# Minibinder recognition of an SH3 domain-containing protein

The target is an SH3 domain-containing protein from Clupeocephala.

Target sequence: MNHPLHFALLLLSLGFLCQTTTNAVLMDKLAYSKICADEECSYALSMAVALDDFTAPDCRFINIRKDQMIYVYSKLTPEEGTGVFWSGSVYSERYVDQMGILGYFPSNLVKETTKFKKDTDTVAIPTADVDFYCF

Starting minibinder: SQELQQEYEQFMQRQEQEYQQFLQKLEQEAQQGLSPEEVRLKLLQKMGHMHVKPHRVMRKLRRKALEQQQ

All structures and binding changes described here are computed predictions, not measurements.

## 1. L44→P and R63→P

Binder L44 rests against target Y91 and F116, and its backbone hydrogen-bonds to Y71. Binder R63 grazes target V130 and F135. The mutations are predicted to diminish binding greatly, so the starting sequence remains the working design. The variant cannot be placed reliably. Proline lacks the amide hydrogen that a helix needs, so the pair probably distorts the binder's second helix, which carries most of the interface.

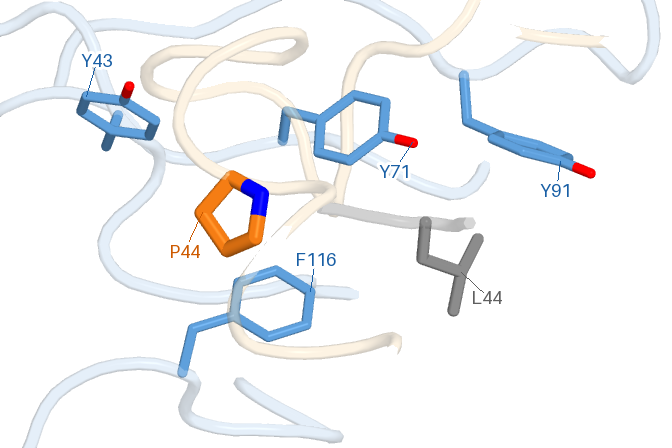
L44→P beside target Y43, Y71, Y91 and F116, with the old side chain gray, the new one orange and target residues blue. The close-ups each come from a single predicted structure, whose polar contacts are dashed; the text counts only contacts that most of the models share.

## 2. H51→P, V52→I, R59→Q and R62→K

Binder H51 hydrogen-bonds to target S89, Y95 and G100, while binder V52 touches target S42 and Y73. The arginines hydrogen-bond to the target's V130 and Y133 backbones (R59) and Q19 (R62). Computed binding goes down. No dependable binding geometry emerges. The mid-helix proline is a plausible cause, but its effect is not isolated.

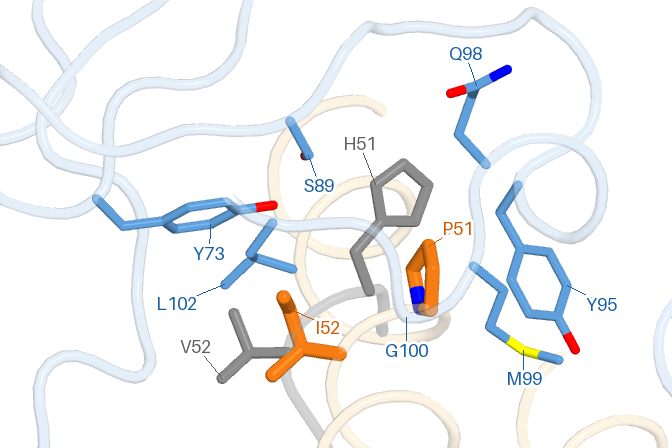
H51→P and V52→I near target Y73, S89, Y95 and G100.

## 3. Q45→E, R56→K, R62→K and Q69→L

Binder Q45 lies against target F116. Binder R56, R62 and Q69 hydrogen-bond to target E40, Q19 and T20, respectively. The variant is a better predicted binder and becomes the working design.

In a shifted pose, binder E45 and K56 keep their partners, and K56 also reaches target S42. Binder K62 touches target F135 without the former hydrogen bond, and L69 has no lasting contact. The unchanged binder R59 gains a salt bridge to target D131, so the benefit may come partly from repositioning.

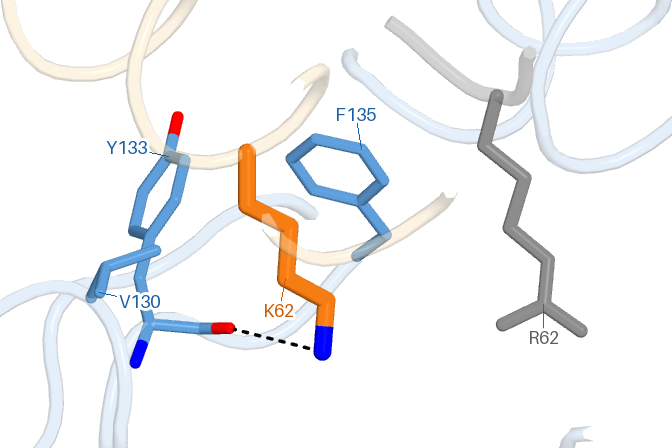
R62→K beside target V130, Y133 and F135.

## 4. R59→G and L66→Y

Binder R59 pairs with target D131 and touches V130, though it sits near the like-charged K34. Binder L66 contacts target V130 and Y133. This pair is predicted to diminish binding. The binder moves, and neither new residue holds a contact. Losing both the salt bridge and nonpolar packing probably outweighs any relief of charge repulsion.

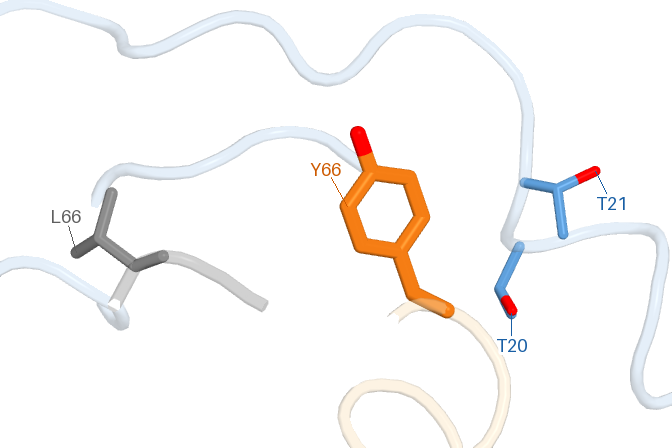
L66→Y with target T20 and T21.

## 5. Y8→M and E45→L

Y8, in the binder's first helix, touches target F7, and binder E45 touches target F116. Computed binding goes down sharply. The pose changes, leaving binder M8 without a steady partner, while L45 meets target Y43 and F116. The lost aromatic contact or the lost charge could be responsible, and the added nonpolar contact evidently does not compensate.

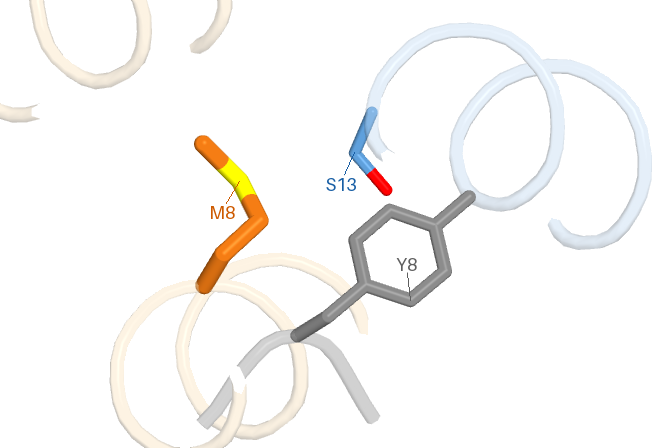
Y8→M with target S13.

## 6. E16→Y, M47→Y, G48→F and H51→S

Binder E16 and H51 both hydrogen-bond to target Y95, and binder M47 touches target E93. The backbone of binder G48 hydrogen-bonds to target Y71 and Y73. The result is a much poorer predicted binder, with no well-defined placement. Phenylalanine may not fit where glycine approaches two tyrosines, although any of the four mutations could contribute.

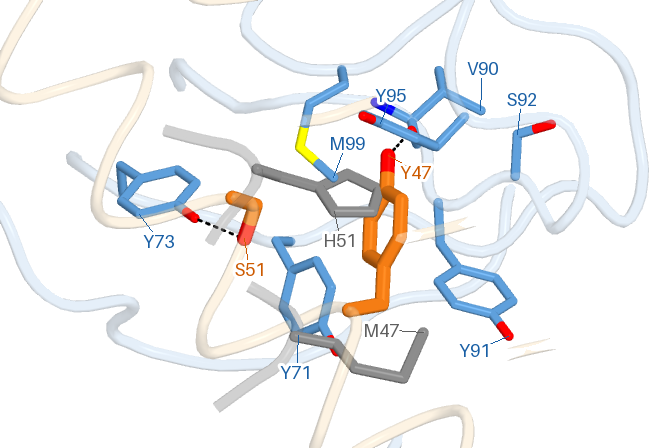
H51→S and M47→Y among target Y71, Y73, Y91 and Y95.

## 7. R59→P and R63→E

Binder R59 supplies the salt bridge to target D131, whereas binder R63 only brushes target V130. The mutations are predicted to diminish binding severely, and the bound arrangement becomes uncertain. Proline removes the charge and probably disturbs the helix, while glutamate may be unwelcome near the acidic target D131.

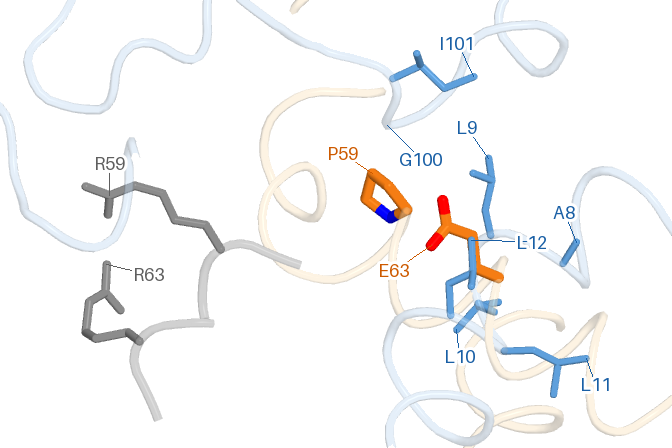
R59→P and R63→E, overlaid on the earlier pose, with target A8 to L12, G100 and I101.

## 8. E16→Y, E45→M, G48→A and L61→I

Binder E16 hydrogen-bonds to target Y95, and binder G48 to target Y71 and Y73. Binder E45 and L61 lie against target F116 and L14, respectively. Computed binding goes down.

Binder A48 touches target Y71 and Y73 but bonds only to Y73, suggesting that even a methyl group crowds this spot. Binder Y16 trades its hydrogen bond for contact with target M1. The new methionine stays on target F116, and the isoleucine only grazes the surface.

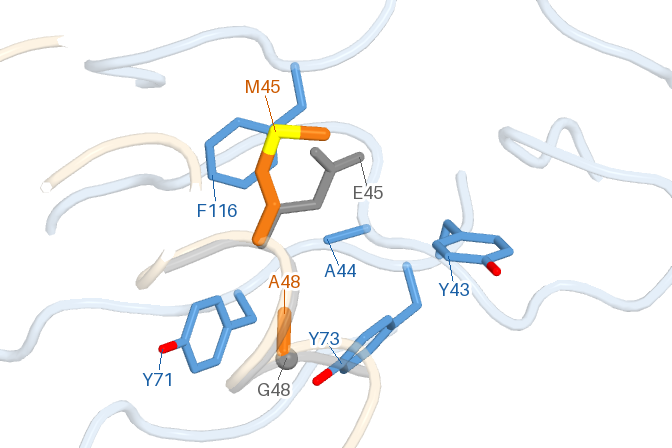
G48→A and E45→M near target Y43, Y71, Y73 and F116.

## 9. L41→I and H51→P

Binder L41 skims target T114 and F116. Binder H51 sits against target Y71 and Y95 and bonds to the Y95 and G100 backbones. The variant is a poorer predicted binder. Its I41 remains marginal, P51 disengages, and the displaced binder loses hydrogen bonds to target S42 and E40. Proline is the likelier cause, since it removes the imidazole and can bend the helix.

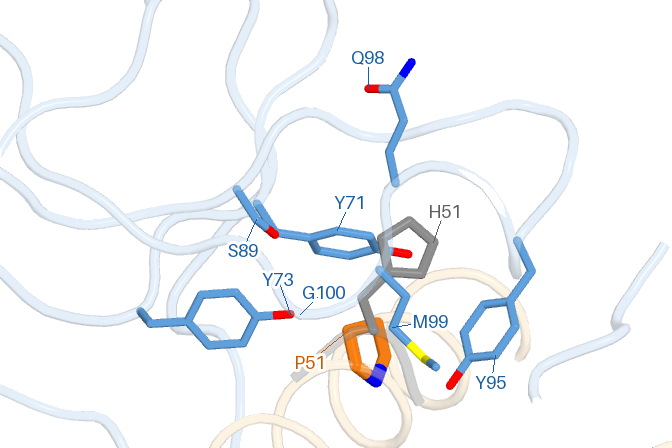
H51→P near target Y71, Y73, Y95 and G100.

## 10. L41→F and V52→A

Binder L41 scarcely reaches target T114 and F116, while binder V52 nestles against target S42, Y73 and L102. Computed binding goes up, and both mutations enter the working design. Binder F41 now rests on target T114 and F116, whereas the alanine no longer reaches target L102. The larger ring plausibly fills a gap, though neither mutation is tested alone.

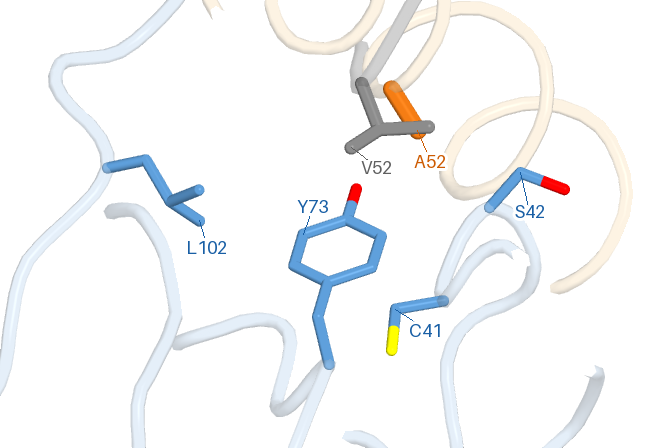
V52→A beside target C41, S42, Y73 and L102.

## 11. E45→D and K56→G

Binder E45 touches target F116, and binder K56 now forms a salt bridge with target E40. Shortening both gives a far poorer predicted binder. The aspartate still reaches target F116, but the glycine has no stable contact and the binder shifts. Besides the lost charge pair, both replacements favor helices less than the originals, which may compound the cost.

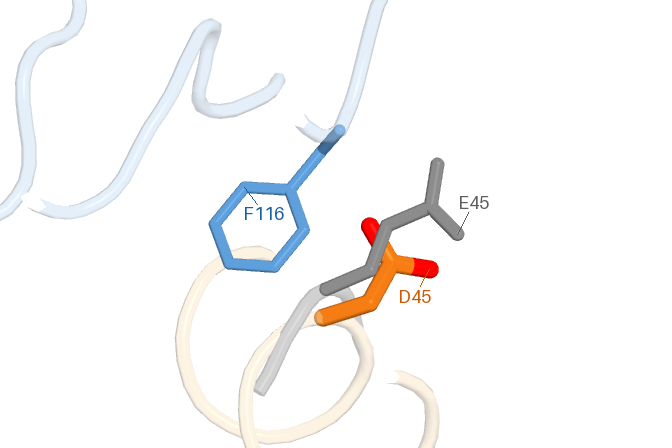
E45→D beside target F116.

## 12. K42→R and H55→Y

Binder K42 has no persistent partner, and binder H55 lies along the target loop of G100, I101 and L102. Together the mutations are predicted to diminish binding. The arginine stays unengaged, while the tyrosine touches target S89, G100 and L102 but misses I101. Binder H49 also loses its hydrogen bond to target Y43. The larger ring may sit awkwardly in these surroundings.

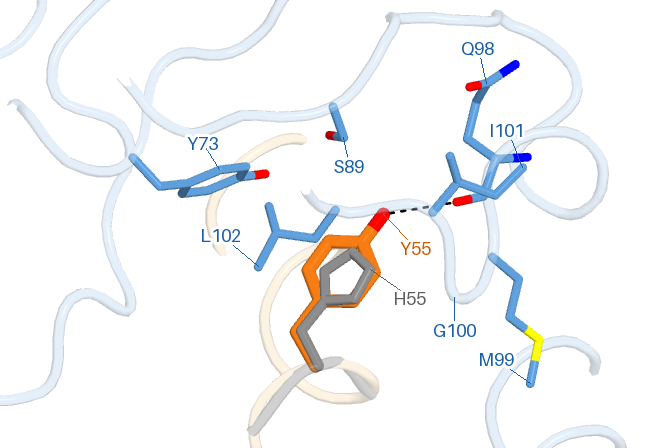
H55→Y near target S89, G100, I101 and L102.

## 13. M58→R and R59→S

Binder M58 contacts target F135, and binder R59 engages target V130 and D131. Computed binding goes down. In the altered pose, the new arginine merely brushes target F16 and the serine holds no contact. An arginine one position earlier points elsewhere around the helix, so it apparently cannot replace binder R59.

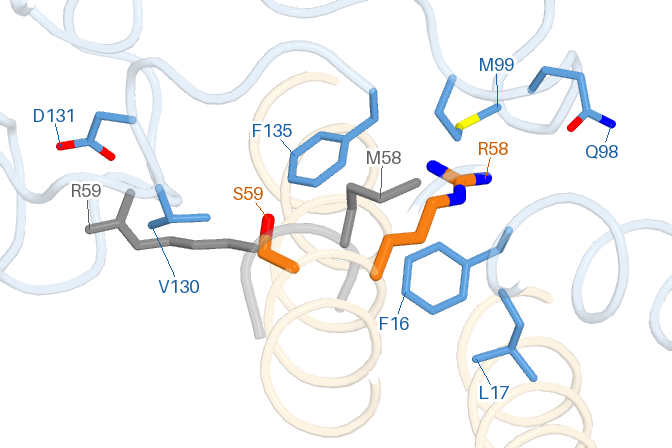
R59→S and M58→R with target F16, V130, D131 and F135.

## 14. F41→I and A52→I

Binder F41 covers target T114 and F116, and binder A52 meets target S42 and Y73. Predicted binding is essentially unchanged, and the working design stays as it is. Both isoleucines preserve these contacts, and binder I52 adds target L102. Either both sites tolerate varied hydrophobic shapes, or a gain at one offsets a loss at the other.

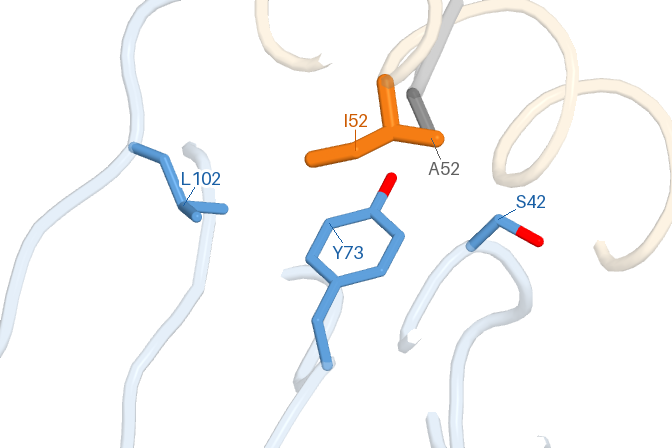
A52→I beside target S42, Y73 and L102.

## 15. Q15→D and K62→L

Binder Q15 grazes target Y95. Binder K62 stretches across target V130, Y133 and F135 and hydrogen-bonds to the Y133 backbone. Computed binding goes down steeply. The leucine keeps the aromatic contacts but cannot make that bond, and the aspartate has no steady partner. As the pose shifts, binder R59 loses its salt bridge to target D131, so the lysine's polar tip may help position this end of the helix.

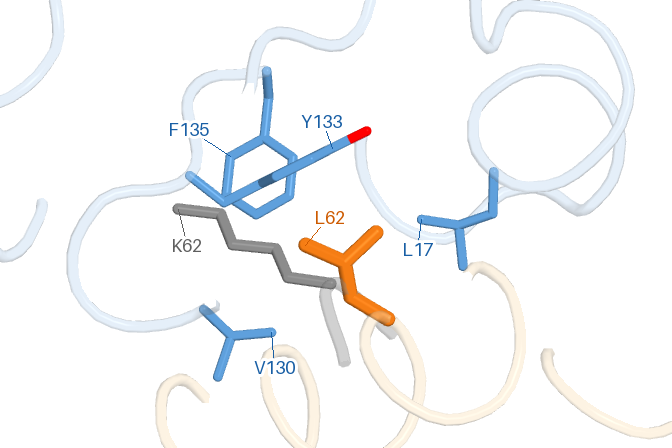
K62→L near target L17, V130, Y133 and F135.

## 16. S1→N, H49→Q, H51→P and H55→Y

Binder S1 makes no lasting contact, while H49 hydrogen-bonds to target S42 and Y43. Binder H51 touches target Y95, and binder H55 lines target G100 to L102. This combination is a much poorer predicted binder. The helix moves, the glutamine makes neither hydrogen bond, and the proline and tyrosine touch only target M99 and L102, respectively. Lost polar anchoring and helix distortion probably both contribute.

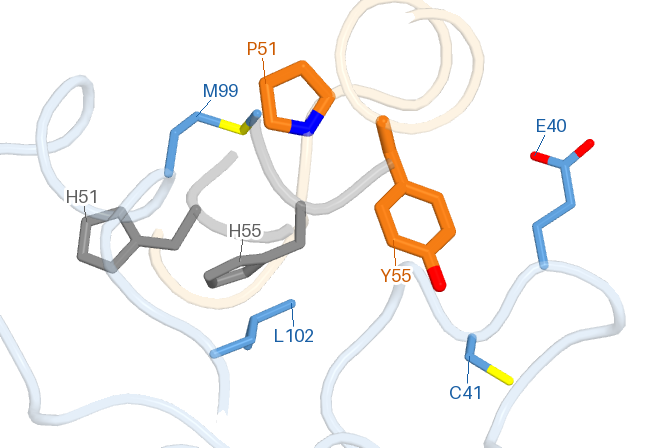
H55→Y and H51→P with target E40, C41, M99 and L102.

## 17. A52→V and H55→Y

Binder A52 touches target S42 and Y73, one helical turn from binder H55 on target G100 to L102. The mutations are predicted to boost binding and are carried into the working design.

The valine adds contacts with target G100 and L102, and the tyrosine spans all three loop residues while hydrogen-bonding to the L102 backbone. In the shifted pose, binder K53 replaces K56 in the salt bridge to target E40. Tyrosine accompanies alanine in trials 12 and 16, so its fit here may depend on valine, although the other mutations in those trials cloud the comparison.

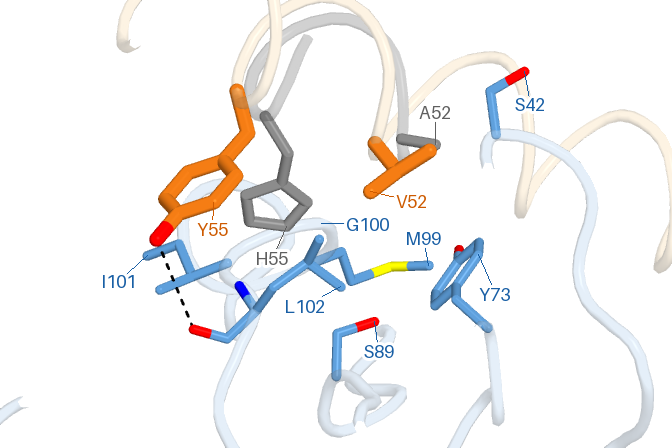
H55→Y and A52→V among target S42, Y73, G100, I101 and L102.

## 18. L44→M and G48→A

Binder L44 lies against target Y91 and F116. Its backbone hydrogen-bonds to target Y71, and that of binder G48 to target Y71 and Y73. The variant is a poorer predicted binder. The pose shifts and both bonds to target Y71 disappear, with the methionine touching target M47 and F116. As in trial 8, alanine may prevent the helix from approaching closely.

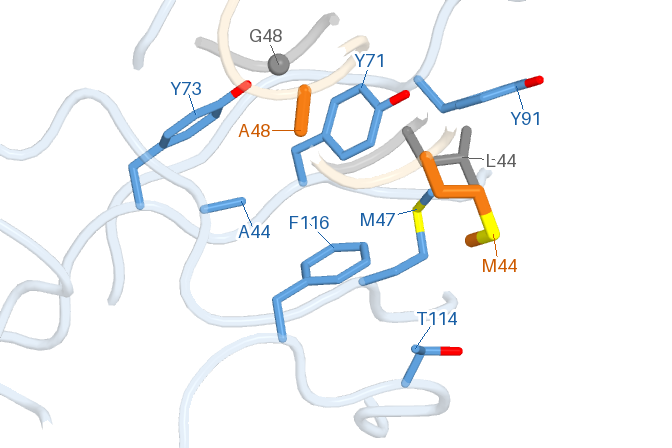
L44→M and G48→A near target M47, Y71, Y73, Y91 and F116.

## What the target wants from a binder

The best design comes from trial 17 and is a far better predicted binder than the start. It carries L41→F, Q45→E, H55→Y, R56→K, R62→K and Q69→L, with the original valine at position 52.

Final sequence: SQELQQEYEQFMQRQEQEYQQFLQKLEQEAQQGLSPEEVRFKLLEKMGHMHVKPYKVMRKLKRKALEQLQ

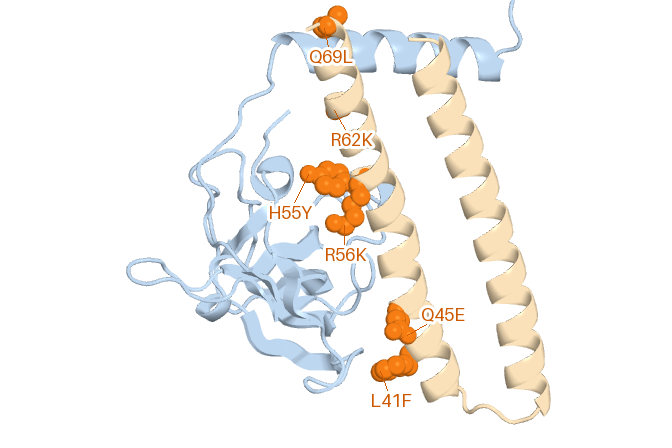
The final complex, with the target pale blue, the binder pale orange and side chains that differ from the start as orange spheres.

The predictions favor an unbroken second helix, although every trial combines mutations and single-position preferences remain inferences. At one end, hydrophobic binder residues at 41 and 44, joined by glutamate at 45, cover target F116. Glycine at binder position 48 lets the backbone reach target Y71 and Y73, and histidine at 49 bonds to target S42. In the middle, binder V52 and Y55 together suit the target loop from G100 to L102, with binder H51 alongside on target M99.

Long, positively charged side chains are favored on either side of this center. Binder K53 and K56 engage target E40, while binder R59 and K62 meet the target's V130 to F135 segment, their exact partners varying with the pose. Nonpolar binder M58, L61 and L66 cover target F16 and F135.

The predictions disfavor proline within this helix, a side chain at binder position 48, and replacing the basic residues at 56, 59 or 62 with short or uncharged ones.